# Fitting an antibody to a DUF6883 domain

This site on a DUF6883 domain-containing protein from Cyanophyceae mixes acidic and basic side chains with aromatic rings. A binder has to cover the nonpolar surfaces while compensating polar groups for the water they lose.

Target: MKLTSNLVIQDEKLTKYLLVYHAESDKSGYLALAGYSLDNWEVLKSDIIKAMEVAEIAKVKQTNWGIQFEVKSEWYGPNGRLIKVITIWQQDEGSDSVRFITLKPDRSQEK

Starting antibody Fv: VH: QVQLVQSGAEVKKPGASVKVSCKASGYTLTDIRIHWVRQAPGQGLEWMGYIRKDKGKTKYNEKFRGKATMTSDTSASTAYMELSSLRSDDTAVYYCARADHSLHYAAYWGQGTTVTVSS VL: DIVMTQSPSTLSASVGDRVTITCKASQDTTEFFAWYQQKPGKAPKLLISDAFIEVSGVPSRFSGSGSGTEFTLTISSLQPDDFATYFCQQLGMSSDTFGQGTKLEIK

Folding the sequences together gives this model.
Amino acid sequence: MKLTSNLVIQDEKLTKYLLVYHAESDKSGYLALAGYSLDNWEVLKSDIIKAMEVAEIAKVKQTNWGIQFEVKSEWYGPNGRLIKVITIWQQDEGSDSVRFITLKPDRSQEK
Amino acid sequence: QVQLVQSGAEVKKPGASVKVSCKASGYTLTDIRIHWVRQAPGQGLEWMGYIRKDKGKTKYNEKFRGKATMTSDTSASTAYMELSSLRSDDTAVYYCARADHSLHYAAYWGQGTTVTVSS
Amino acid sequence: DIVMTQSPSTLSASVGDRVTITCKASQDTTEFFAWYQQKPGKAPKLLISDAFIEVSGVPSRFSGSGSGTEFTLTISSLQPDDFATYFCQQLGMSSDTFGQGTKLEIK
Repeated sequence: MKLTSNLVIQDEKLTKYLLVYHAESDKSGYLALAGYSLDNWEVLKSDIIKAMEVAEIAKVKQTNWGIQFEVKSEWYGPNGRLIKVITIWQQDEGSDSVRFITLKPDRSQEK
Repeated sequence: QVQLVQSGAEVKKPGASVKVSCKASGYTLTDIRIHWVRQAPGQGLEWMGYIRKDKGKTKYNEKFRGKATMTSDTSASTAYMELSSLRSDDTAVYYCARADHSLHYAAYWGQGTTVTVSS
Repeated sequence: DIVMTQSPSTLSASVGDRVTITCKASQDTTEFFAWYQQKPGKAPKLLISDAFIEVSGVPSRFSGSGSGTEFTLTISSLQPDDFATYFCQQLGMSSDTFGQGTKLEIK
């Protein structure tokens, strides 16, 4: 099963969260390994959306405020390196769109 | 424009029950949960649970299971919360709330219903 | 369950001050996090969703930041209208949890 709904990624998720260093739960270091930075944040946005076209939903959860989806994906970043992530999405109650929440490394298949 | 209008203040004696209403207006969406949040005097906010108006499905914070009963009347666009076996520590303001269609947090709140339990 | 701890419990400040309110979660809750303002006798008002996304109509002096277990609400230049209690909220899978509140008193 795939996310086939209207996908929305708020630009601030990329410019204020994913690609900015944080002392805890930092995503920017992991994304930098595949060549992502604030300088090319639009490429990351596009690559995430493109990855959802072929990726399958791994998990569906009900939350108190909507439906949450986990999607495992992998793709080649702008520097040619493979990145593996779990993206988390939520369809807010009453919405036709599915909103990006976060991503985290998919380390389940590291060897 | 979404509005949530709650029933008026209630004064009750211990052991009684009370039923608070929350009428939604100003929107056309039918499948929106109504959440209930309690605030005791001088205290913070406590999430009590929700009801889905169109399906009557409920979820309760375990603290309030057996104390609160949430129901709805879809034809009247109204959610209800009944508190049973009232005690003085049930004295609080009770809010209903719901999400906006673009947000998953409580964007719309009722004005609150004060329930006072005193002998 | 996730415990939410706000600091400080009470904050006194003057008009024009920059103030910061912190909320700390007992475990990682990144972006399932919101800030509310509540004035005496009124319902809470949503200010910030997803830790850093300002809700439409909220003054630009309010901003949120944070990730993981620590989140902050900042008011860059305090106004008289900002006298209120502020609550953080995390969205749990089984239950939501609010912080205990920070009362902001204007001198």

H: marks heavy-chain residues and L: light-chain residues, while target residues have no prefix. Numbering is sequential along each chain. All structures and binding effects here are computed, and none has been tested experimentally.

## Round 1: L:D50L+L:G92R

Problem: Should L:D50L+L:G92R be avoided?

Solution: Yes, predicted binding drops sharply. In CDR-L2, L:D50 forms salt bridges with K13 and R99, while L:G92 in CDR-L3 only grazes N64. The variant cannot be placed reliably on the target. Losing the acid is a plausible cause, though the bulky arginine may contribute.

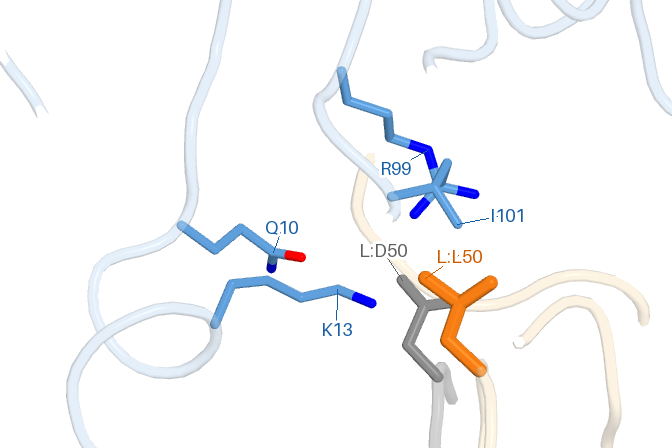
L:D50L near Q10, K13, R99 and I101, with the old side chain gray, the new one orange and target residues blue. In every panel, a dashed line is a polar contact in that particular model; the description keeps to bonds found in a majority of the models.

## Round 2: L:L91K+L:D96M

Problem: Does L:L91K+L:D96M sacrifice binding strength?

Solution: No, predicted strength improves, making this the running best. In CDR-L3, L:K91 rests against W65 as leucine does, while L:M96 trades aspartate's hydrogen bonds to N64 and W65 for packing against W65. H:Y50 also gains contact with that tryptophan. A more nonpolar surround may suit the ring, but neither mutation is tested alone.

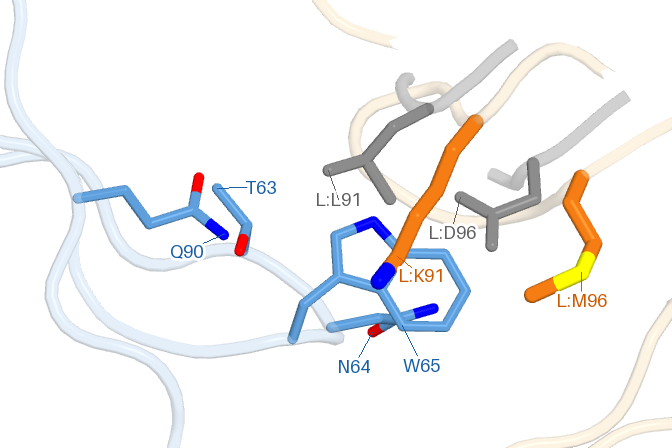
L:L91K+L:D96M with T63, N64, W65 and Q90.

## Round 3: L:T30I+L:K91R

Problem: Is the L:T30I+L:K91R variant going to bind the target worse?

Solution: Yes, it is predicted to bind worse. In CDR-L1, L:T30 touches Y17, whereas isoleucine touches T102. L:R91 still meets W65, but H:R33 loses its hydrogen bond to the W65 backbone. Either shift could matter.

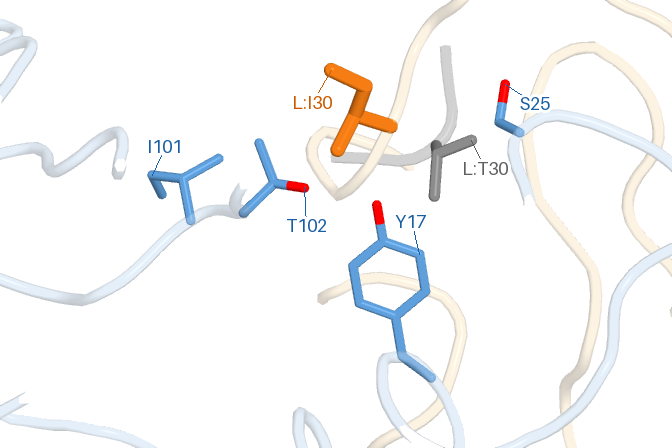
L:T30I with Y17, S25, I101 and T102.

## Round 4: H:T30E+L:K91D

Problem: Is it correct to say that H:T30E+L:K91D outperforms the running best?

Solution: No, it is predicted to underperform by a wide margin, and no dependable bound arrangement emerges. H:T30 in CDR-H1 has no lasting target contact, so suspicion falls on L:K91D. A short acid probably replaces lysine's long chain poorly beside W65.

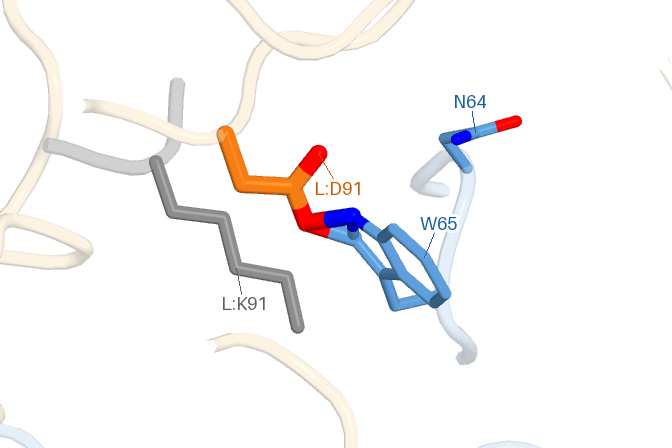
L:K91D with N64 and W65.

## Round 5: L:F52V

Problem: Is the L:F52V variant worse at binding than the running best?

Solution: No, its modelled binding is better, and the mutation is kept. In CDR-L2, phenylalanine lies against K16 and Y17, while valine retains only K16. Salt bridges form from L:D50 to K13 and from L:E54 to K16, and L:S67 hydrogen-bonds to the S25 backbone. The smaller side chain may let its neighbours approach their partners.

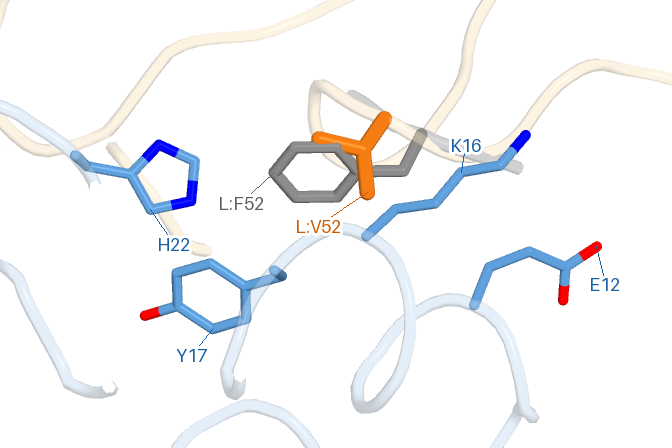
L:F52V with E12, K16, Y17 and H22.

## Round 6: H:R52Y+L:S95E

Problem: Would H:R52Y+L:S95E hurt the binder's grip on the target?

Solution: Yes, it is expected to weaken binding. H:R52 in CDR-H2 forms a salt bridge with E93, and tyrosine keeps the contact without the charge. Position L:95 in CDR-L3 only skims N64 and W65 either way. The lost bridge is a likely cost, though the added glutamate may also hurt.

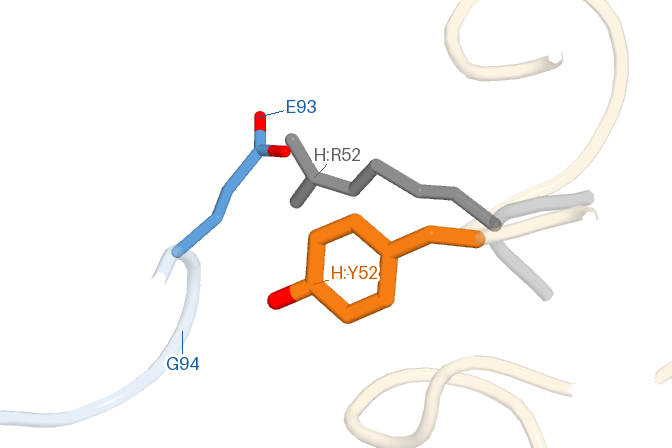
H:R52Y with E93 and G94.

## Round 7: H:Y50W+H:K59N

Problem: Should H:Y50W+H:K59N be avoided?

Solution: Yes, computed binding drops. In CDR-H2, H:Y50 touches N64 and W65 and hydrogen-bonds to the N64 backbone. Tryptophan still bonds to N64 but leaves W65, and the shorter H:N59 hardly reaches N64, which lysine contacts. Together they seem to loosen the fit around this target loop.

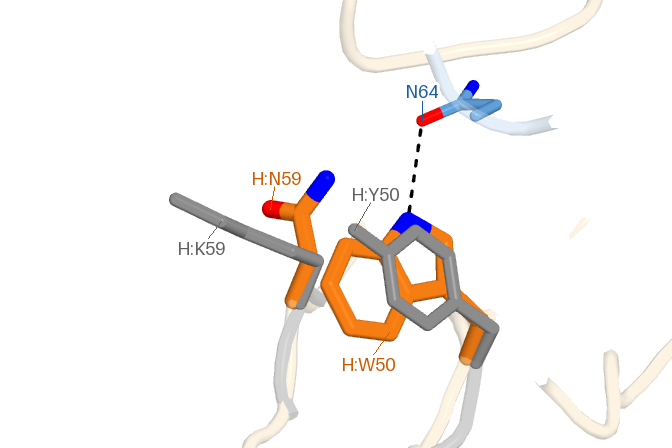
H:Y50W+H:K59N beside N64, with the old binder laid onto the new pose.

## Round 8: H:S102T+L:G92S

Problem: Does H:S102T+L:G92S sacrifice binding strength?

Solution: No, predicted strength is about the same, and the running best stays. Serine and threonine at H:102 in CDR-H3 both just brush Q10 and R99. Position L:92 hydrogen-bonds to W65 through its backbone, which serine preserves.

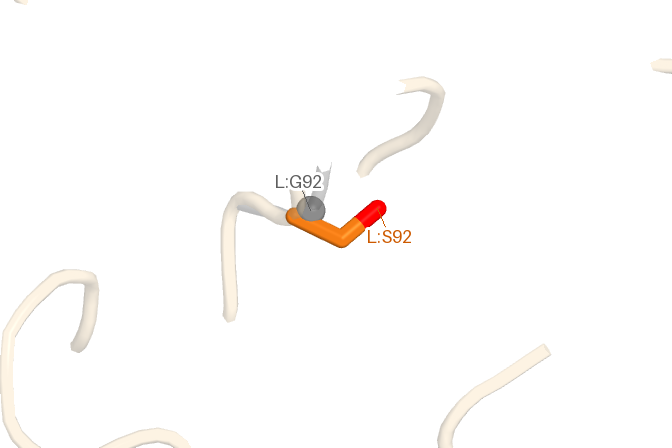
L:G92S, with no target residue close enough to be drawn.

## Round 9: H:I32K+L:M93S

Problem: Is the H:I32K+L:M93S variant going to bind the target worse?

Solution: Yes, worse binding is predicted. Position H:32 in CDR-H1 makes no stable contact before or after. In CDR-L3, L:M93 lies against K61 and T63. Serine keeps T63 and backbone bonding to N64 but loses K61, suggesting that methionine's reach is useful.

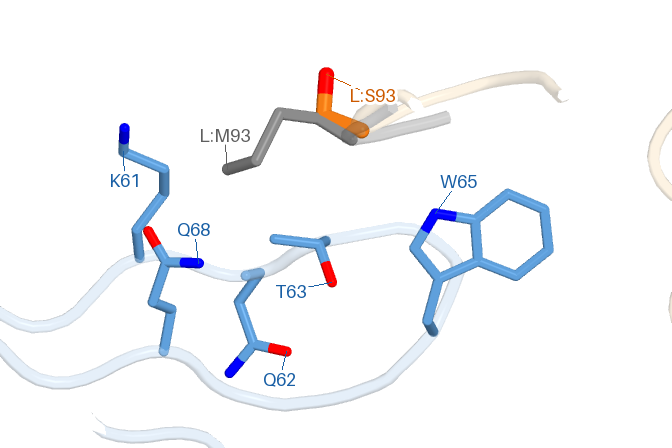
L:M93S with K61, Q62, T63, W65 and Q68.

## Round 10: L:T30I+L:S94N

Problem: Is it correct to say that L:T30I+L:S94N outperforms the running best?

Solution: No, its predicted binding falls far short. L:I30 gives up threonine's contact with Y17, and the salt bridge from L:D50 to K13 disappears. In CDR-L3, L:N94 keeps its backbone hydrogen bond to N64 and adds packing there, apparently too little to compensate.

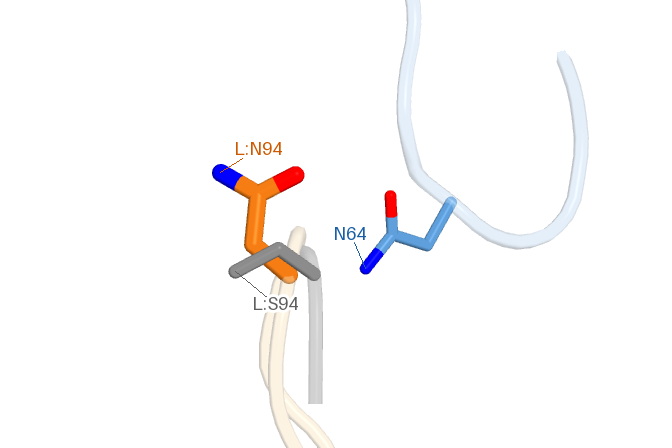
L:S94N beside N64.

## Round 11: L:D50W+L:I53D

Problem: Is the L:D50W+L:I53D variant worse at binding than the running best?

Solution: Yes, it is predicted to be far worse, with no trustworthy placement on the target. In CDR-L2, L:D50 pairs with K13, and L:I53 covers Q10, E12 and K13. Tryptophan removes the charge and adds bulk, while the new aspartate may repel E12.

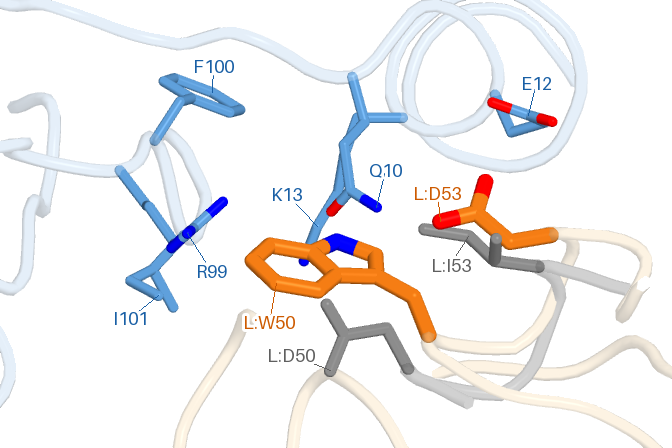
L:D50W+L:I53D laid onto the earlier design's pose, near Q10, E12, K13 and R99.

## Round 12: L:S95Y

Problem: Would L:S95Y hurt the binder's grip on the target?

Solution: Yes, modelled binding weakens. Serine and tyrosine at this CDR-L3 position both make only marginal contact with N64 and W65, so the contacts do not explain the loss.

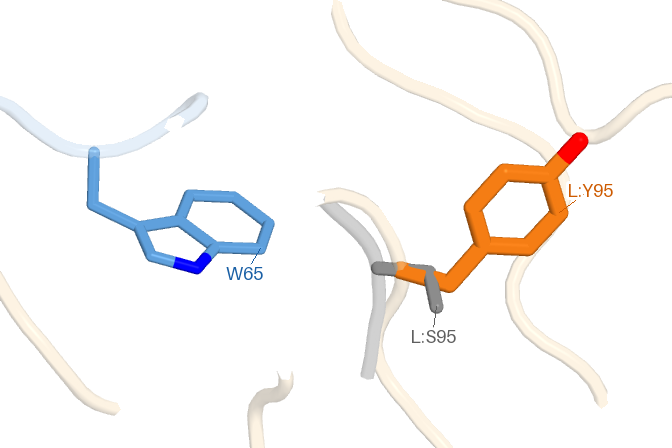
L:S95Y near W65.

## Round 13: H:H104N+L:M93V

Problem: Should H:H104N+L:M93V be avoided?

Solution: Yes, predicted binding drops. In CDR-H3, H:N104 keeps histidine's hydrogen bond to D92 but loses its packing against D92 and R99. L:V93, like serine earlier, no longer reaches K61. Both smaller side chains cover less of the target, and either may be responsible.

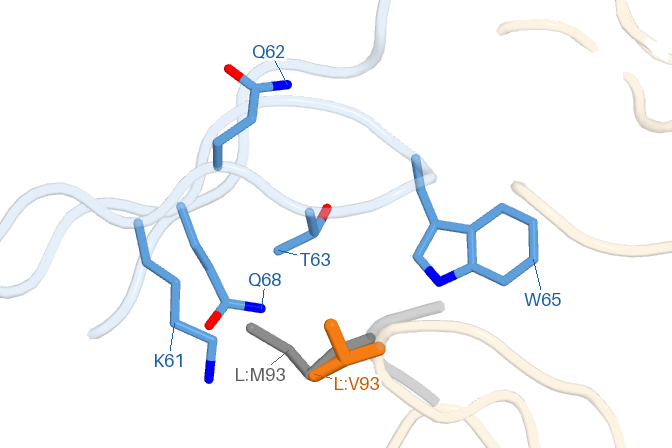
L:M93V with K61, Q62, T63, W65 and Q68.

## Round 14: H:R33T+L:K91E

Problem: Does H:R33T+L:K91E sacrifice binding strength?

Solution: Yes, much of the predicted strength is lost. H:R33 in CDR-H1 forms a salt bridge with E93, lies against W65 and hydrogen-bonds to its backbone. Threonine does none of this. L:E91 keeps the packing against W65 and adds a hydrogen bond, so the missing arginine is the clearer suspect, though the acid may share the blame.

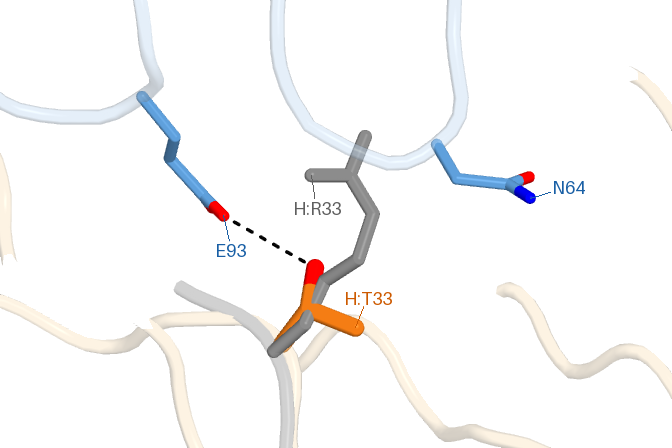
H:R33T with N64 and E93, the old binder laid onto the new pose.

## Round 15: H:H101S+L:E31M

Problem: Is the H:H101S+L:E31M variant going to bind the target worse?

Solution: No, it is predicted to bind far better and becomes the running best. In CDR-L1, L:E31 lies against I101 and T102, whereas methionine settles against Y17. L:S67 also gains Y17, and L:V52 gains E12 and K13. In CDR-H3, H:H101S gives up only a faint contact with S95. Replacing a charge beside nonpolar surface with a flexible, hydrophobic chain plausibly helps, but the two mutations are not separated.

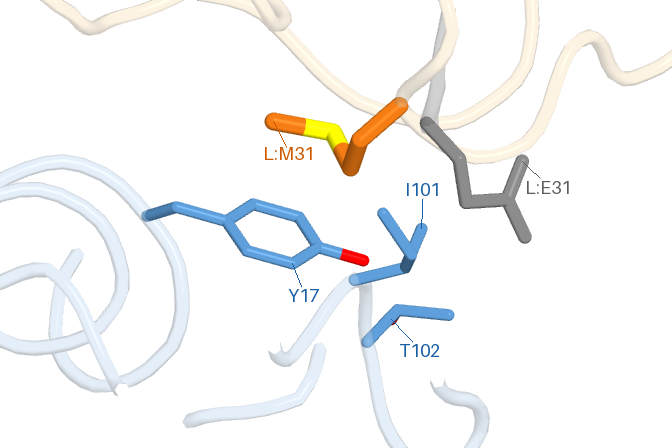
L:E31M with Y17, I101 and T102.

## The resulting design

The overall best carries H:H101S+L:E31M+L:F52V+L:L91K+L:D96M. It is predicted to bind far better than the start, with a confidently modelled interface.

Final sequence: VH: QVQLVQSGAEVKKPGASVKVSCKASGYTLTDIRIHWVRQAPGQGLEWMGYIRKDKGKTKYNEKFRGKATMTSDTSASTAYMELSSLRSDDTAVYYCARADSSLHYAAYWGQGTTVTVSS VL: DIVMTQSPSTLSASVGDRVTITCKASQDTTMFFAWYQQKPGKAPKLLISDAVIEVSGVPSRFSGSGSGTEFTLTISSLQPDDFATYFCQQKGMSSMTFGQGTKLEIK

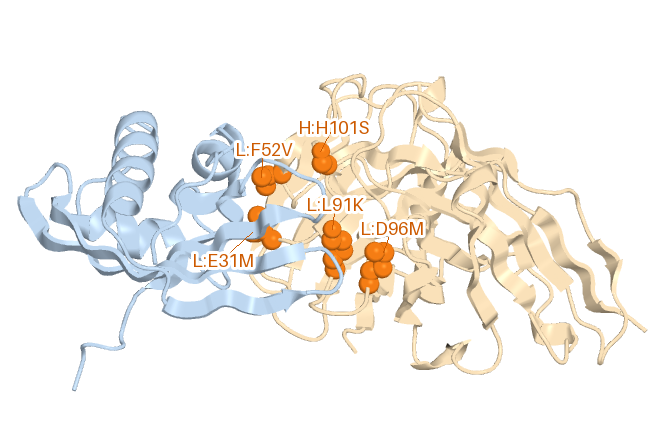
The whole final complex, with the target pale blue, the binder pale orange and side chains that differ from the start as orange spheres.

## What does this target want from a binder?

The predictions favor enclosing the N64 and W65 loop. Aromatic H:H35, H:W47 and H:Y50 surround W65 together with the long side chains of H:R33, L:K91 and L:M96. The CDR-L3 backbone supplies hydrogen bonds, and L:M93 extends to K61.

They also favor complementary charges: arginines at H:33 and H:52 for E93, aspartate at L:50 for K13 and R99, and glutamate at L:54 for K16. Histidine at H:104 links D92 and R99. Along the helix bearing Y17, the preferred side chains are nonpolar, with methionine at L:31, a compact valine at L:52 and isoleucine at L:53.

The predictions disfavor removing those salt bridges, placing an acid at L:91, shortening L:M93, and introducing isoleucine at L:30 or tyrosine at L:95. Only L:F52V and L:S95Y are tested alone, so the other preferences are inferred from paired mutations and modelled contacts.